Scientist: The binder covers a surface where aromatic side chains from the target's strands lie among polar and charged loops. The target is a bacterial cold-shock domain (CSD) protein, and the binder is an antibody Fv.

The target sequence: MLGKVKWFSKQKGYGFIEGDHGQDIFVHFSSIMGDGFRTLEEGQGVEFDIVQGPRGDQASNVQAR

The starting design: VH: EVQLVQSGAEVKKPGASVKVSCKASGYTFTDYNMHWVRQAPGQGLEWIGGILPFYGVAYYRRKFQGRVTMTADTSTSTVYMELSSLRSEDTAVYYCARVLGPRGSQLDPLAYWGQGTLVTVSS VL: DVQVTQSPSSLSASVGDRVTITCRSSQSLLDDDGDNSLSWYLHKPGKAPQLLIYDASNRASGVPDRFSGSGSGTDFTLTISSLQPEDFATYYCLQTFDPLRTFGQGTKVEIK

How do they meet?

Colleague: Every structure and binding effect here is predicted from computer models, not measured. H: and L: mark the binder's heavy and light chains, each numbered sequentially, and target residues have no prefix. CDR-H2 covers Y14, F26, H28 and F29 and reaches R55 and Q58. CDR-H3 follows the loop from K10 to K12, while the light chain touches Q11 and F29. Each mutant is made from the best design so far, the working design, and compared with it.

Scientist: Would H:L52W, H:F54P and H:Y55R together be a gain or a loss for binding?

Colleague: A large predicted loss. Originally H:L52 rests against Y14 and H28, H:F54 against R55, and H:Y55 against Y14 and F26, with backbone hydrogen bonds to R55 and Q58. The mutant has no reliable pose. Added bulk, a constrained backbone or a new charge could each be responsible.

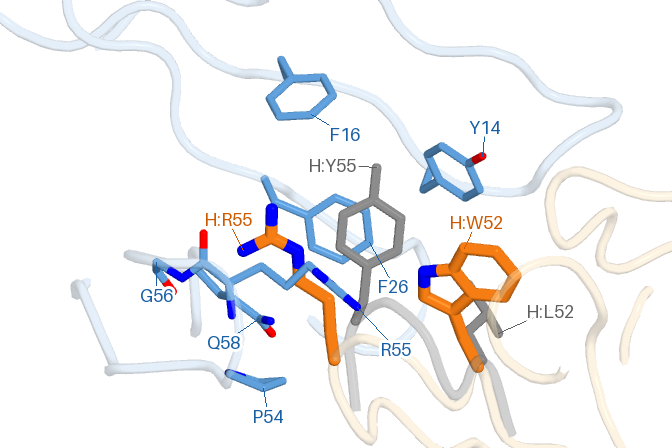
H:Y55R and H:L52W are laid onto the earlier pose near Y14, F26 and R55, with old side chains gray, new ones orange and target residues blue. These views use one predicted model apiece and draw its polar contacts as dashes; the discussion ignores those that don't recur across predictions.

Scientist: Does H:F54M alone damage binding?

Colleague: It does; predicted binding suffers. Methionine still lies against R55, but the backbone hydrogen bond disappears. The flat ring may hold the arginine in a better position than a flexible chain can.

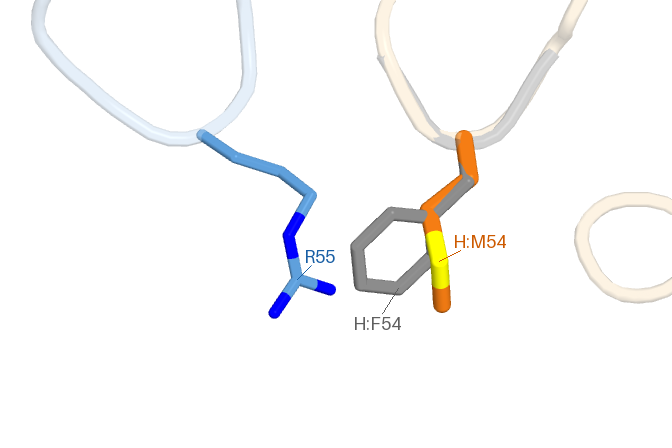
H:F54M is shown beside R55.

Scientist: Do H:Y55T, H:Y59R and H:Q106P hurt or help?

Colleague: They hurt badly in the prediction, and no convincing pose emerges. They remove the rings covering Y14, F26, H28 and F29. They also replace H:Q106, which hydrogen-bonds to the backbone of K10 and Q11, with proline, which cannot donate a hydrogen bond. Their separate costs are unknown.

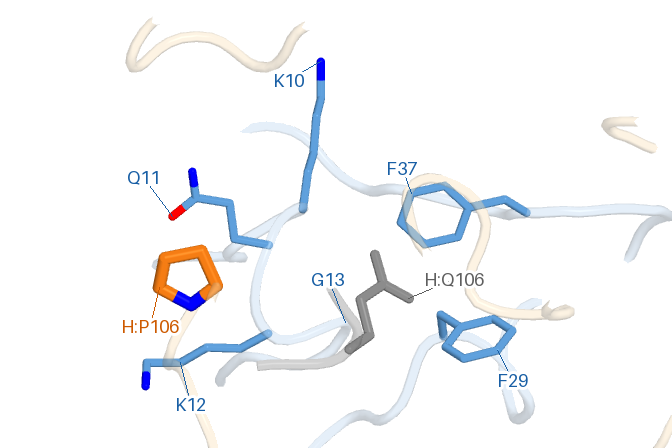
H:Q106P is laid onto the earlier pose near K10, Q11 and K12.

Scientist: Should H:Y59Q bind worse than the working design?

Colleague: Yes, it is expected to bind far worse. The tyrosine sits against H28 and F29, and with glutamine the binder cannot be placed reliably. Since this is a single mutation, it suggests that the patch needs a broad ring, which a flexible amide cannot imitate.

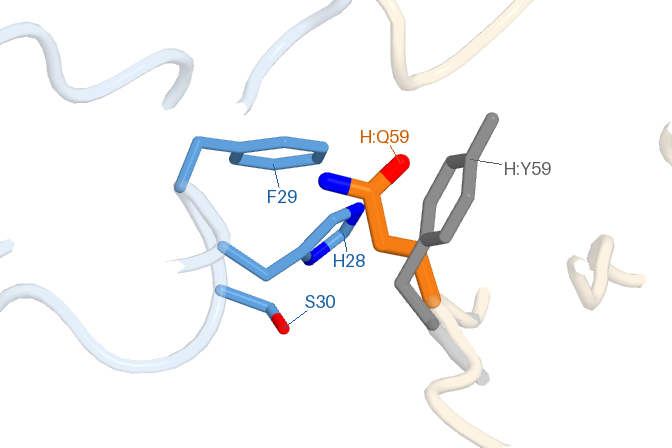
H:Y59Q is laid onto the earlier pose beside H28, F29 and S30.

Scientist: Do H:Q106W, H:L107T and L:D33N strengthen the binder's hold?

Colleague: No, modelled binding gets weaker. Tryptophan spreads over K10 through G13, F29 and F37, keeping the backbone bond with Q11 but losing the bond to K10. Meanwhile H:T107 gives up leucine's packing against Q11, and L:N33 only grazes Q11, where aspartate made a hydrogen bond. Covering more surface apparently does not make up for these losses.

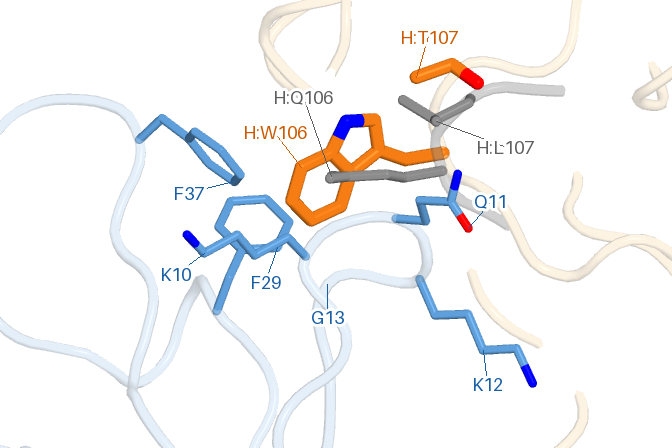
H:Q106W and H:L107T are shown with K10 through G13, F29 and F37.

Scientist: Would H:V57T be a gain or a loss?

Colleague: A predicted loss. Threonine keeps valine's contact with H28 and adds a hydrogen bond to Q58, but the pose shifts. H:Y59 now reaches S30 and H:Q106 reaches R38, while hydrogen bonds vanish from H:Y55 to Q58, H:S105 to Q11 and H:Q106 to K10. Satisfying the new hydroxyl may pull the binder out of a better arrangement.

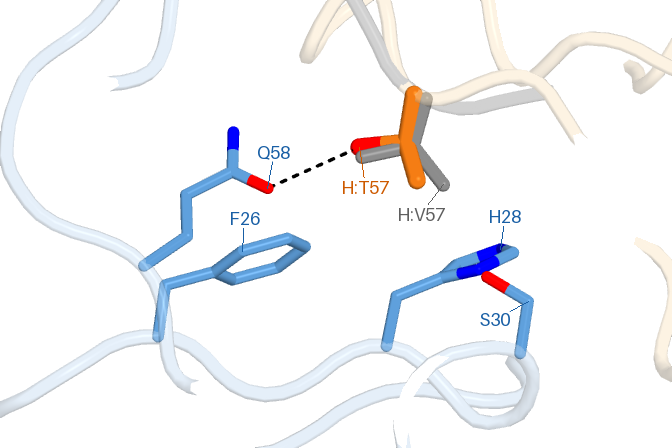
H:V57T is shown with F26, H28, S30 and Q58.

Scientist: Assess whether H:Y55F, H:R103I and L:P99V damage binding.

Colleague: They do; predicted binding suffers greatly. H:Y55 loses its hydroxyl near Y14 and F26. H:R103, whose backbone bonds to K12, becomes branched and nonpolar, and L:P99 loses its rigid ring against F29. Without a trustworthy pose or separate mutants, I cannot single out any of them.

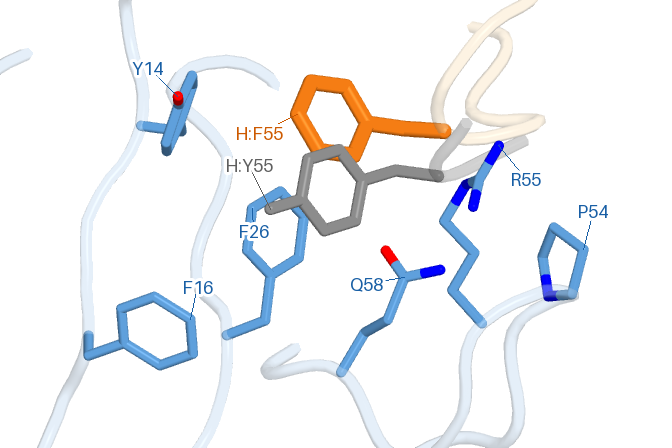
H:Y55F is shown among Y14, F16, F26 and Q58.

Scientist: Does H:S105D hurt or help?

Colleague: Neither, by the prediction. Serine hydrogen-bonds to the backbone of Q11, while aspartate bonds to Q11 and rests against it. That looks like an even exchange, and the working design keeps serine.

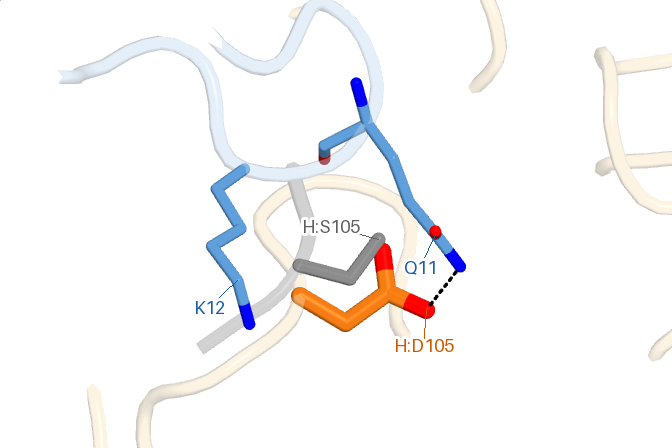
H:S105D is shown beside Q11 and K12.

Scientist: Should the mutant with H:A58L, H:R103Y and H:L107Y bind worse than the working design?

Colleague: Yes, it is predicted to be much worse. Beforehand, H:A58 just brushes S30, the backbone of H:R103 bonds to K12, and H:L107 leans on Q11. The bulky replacements might crowd the interface, but the pose is too uncertain to show a cause.

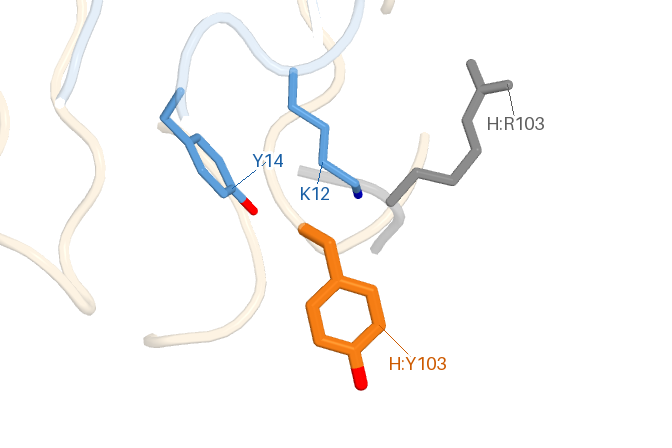
H:R103Y is laid onto the earlier pose near K12 and Y14.

Scientist: Do H:V57I, H:R103I and L:D31L strengthen the hold?

Colleague: No, computed binding weakens. They enlarge the side chain against H28, remove a charge where the backbone meets K12, and put leucine at the edge of polar Q11. No dependable pose results, so the contacts leave the loss unexplained.

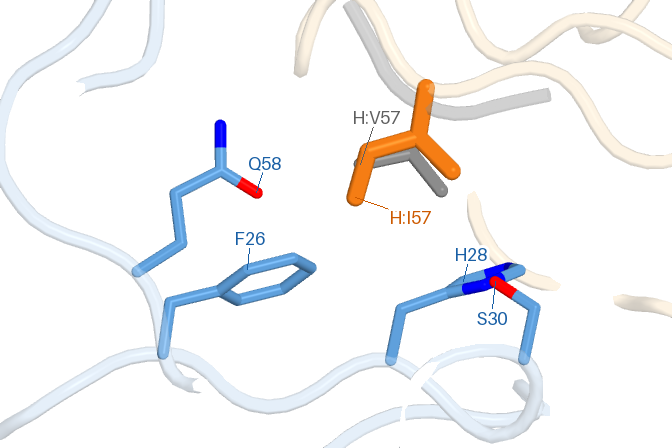
H:V57I is shown with F26, H28, S30 and Q58.

Scientist: Would H:Y59R with L:D33R be a gain or a loss?

Colleague: A large predicted loss, with no settled pose. The ring against H28 and F29 goes, as does the aspartate bonded to Q11. That fits the earlier losses on replacing H:Y59, though added positive charge near K10 and K12 may also matter. The starting design is still the working design.

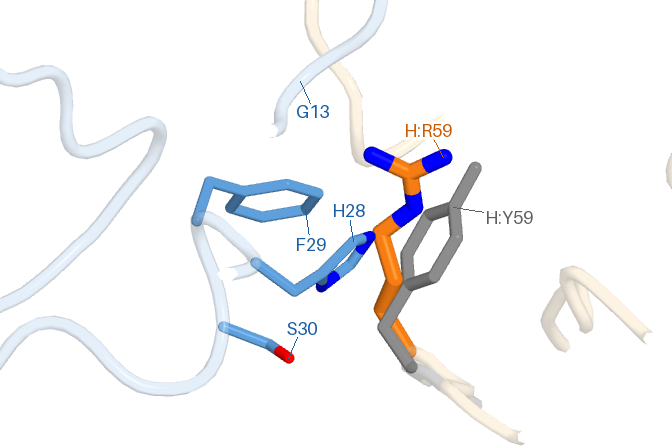
H:Y59R is laid onto the earlier pose near H28, F29 and S30.

Scientist: Do H:L107Y and L:D98N damage binding?

Colleague: They don't; predicted binding improves, and both enter the working design. Tyrosine lies against Q11 as leucine did. L:N98 just reaches F37, where aspartate had no lasting contact, and H:S105 loses its bond to Q11. A neutral amide may suit a phenyl ring better than a charge does, but these modest changes don't clearly explain the gain.

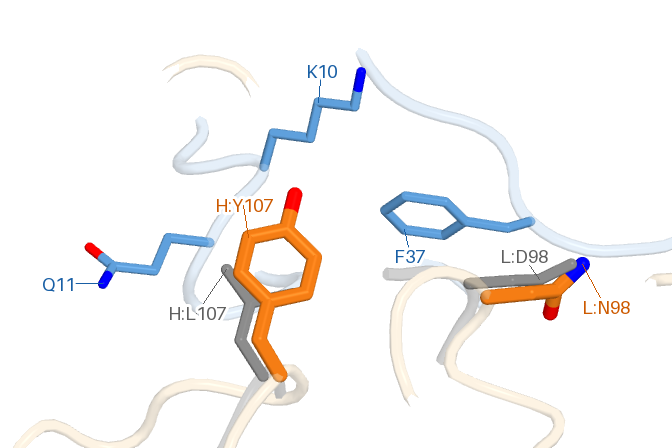
H:L107Y and L:D98N are shown with K10, Q11 and F37.

Scientist: Say whether H:Q106S hurts or helps.

Colleague: It helps predicted binding and is carried forward. In the working design, glutamine bonds to the backbone of K10 and Q11 and touches F37, whereas serine merely skims K12. H:Y55 also loses its packing with Y14, as do H:S105 and H:Y107 with Q11. In return, L:N98 and L:L100 settle against F37, and L:P99 against Q11. The smaller residue probably lets the light chain approach.

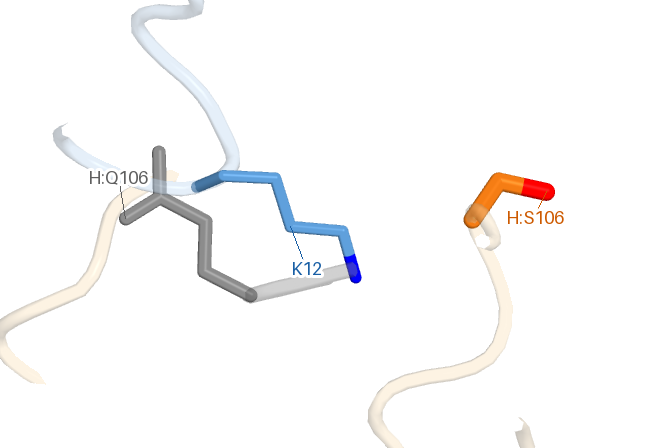
H:Q106S is shown near K12, with the old binder laid onto the new pose.

Scientist: Do H:R103L, H:Y107L and H:L110F strengthen the hold?

Colleague: Yes, modelled binding strengthens, and all three are kept, which restores the original H:L107. H:L103 packs against Y14, which arginine hardly reached, and the neighbouring H:G104 gains a backbone hydrogen bond to K12. H:L107 loses tyrosine's faint contact with K12, and neither H:L110 nor H:F110 steadily touches the target. Nonpolar leucine on an aromatic ring is a plausible source of the gain, but no mutant isolates it.

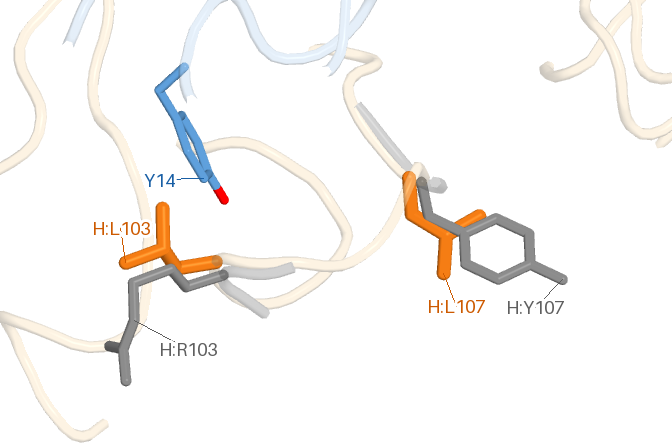
H:R103L and H:Y107L are shown with Y14.

Scientist: Would H:T30W, H:S106T and L:L100T tighten the grip on the target?

Colleague: No, it is predicted to loosen. L:L100 nestles against F29, G36 and F37, while the shorter, polar threonine only brushes F29. H:T106 gains packing against Q11, and H:W30 remains as marginal to R55 as threonine was. I suspect the lost hydrophobic contact, although the effects cannot be separated.

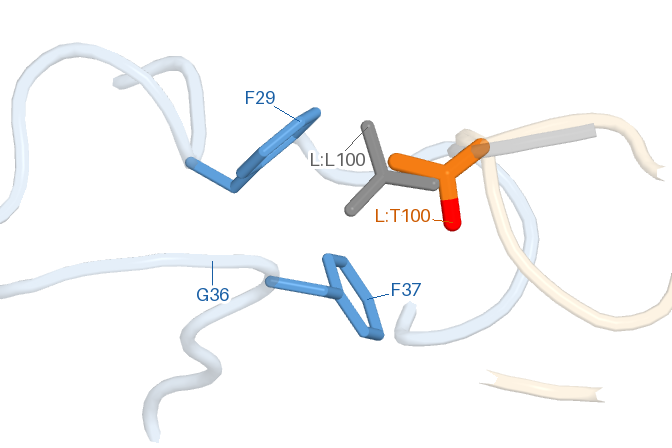
L:L100T is shown beside F29, G36 and F37.

Scientist: Would H:L52M with H:S105N be a gain or a loss?

Colleague: Neither one, as predicted binding stays about level. Methionine keeps Y14 and trades H28 for F26, and asparagine grazes K12 as serine did. One nonpolar contact seems to substitute for another, and the working design stays as it is.

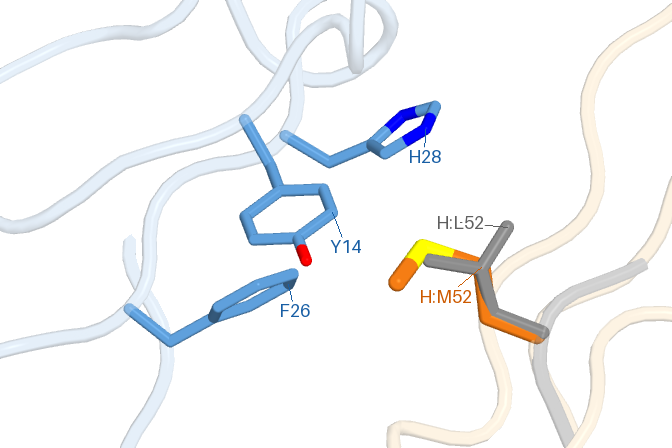
H:L52M is shown with Y14, F26 and H28.

Scientist: Which design is best overall?

Colleague: The one carrying H:R103L, H:Q106S, H:L110F and L:D98N. It is predicted to bind far better than the start, with a confidently modelled interface.

Its sequence: VH: EVQLVQSGAEVKKPGASVKVSCKASGYTFTDYNMHWVRQAPGQGLEWIGGILPFYGVAYYRRKFQGRVTMTADTSTSTVYMELSSLRSEDTAVYYCARVLGPLGSSLDPFAYWGQGTLVTVSS VL: DVQVTQSPSSLSASVGDRVTITCRSSQSLLDDDGDNSLSWYLHKPGKAPQLLIYDASNRASGVPDRFSGSGSGTDFTLTISSLQPEDFATYYCLQTFNPLRTFGQGTKVEIK

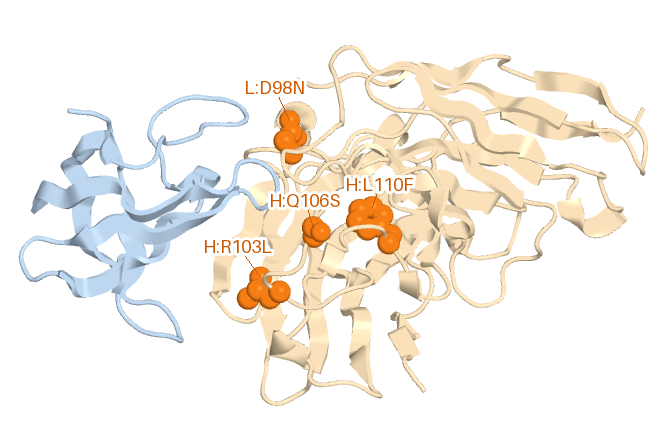
The whole final complex has the target in pale blue, the binder in pale orange and the side chains that differ from the start as orange spheres.

Scientist: What does this target want from a binder?

Colleague: The predictions favor rings and nonpolar side chains over its exposed aromatic residues. In CDR-H2, single mutations support tyrosine at H:59 against H28 and F29, phenylalanine at H:54 against R55, and valine at H:57 against H28. H:Y55 covers F26 and bonds to Q58 through its backbone, while H:L52 covers Y14 and H28, and methionine seems tolerable in its place.

In CDR-H3, they favor a small serine at H:106, apparently making room for neutral L:N98, L:P99 and L:L100 around F29 and F37. They also favor leucine at H:103 against Y14, though that rests on combined mutations. Hydrogen bonds from the backbone of H:G104 to K12 and Y14, and from L:S37 to Q11, complete the interface, and H:105 tolerates other small polar residues.

The predictions argue against replacing the CDR-H2 rings or making H:57 polar and, less certainly, against enlarging H:106 or making L:100 small and polar. An added hydrogen bond or contact is best judged by what it costs the rest of the interface.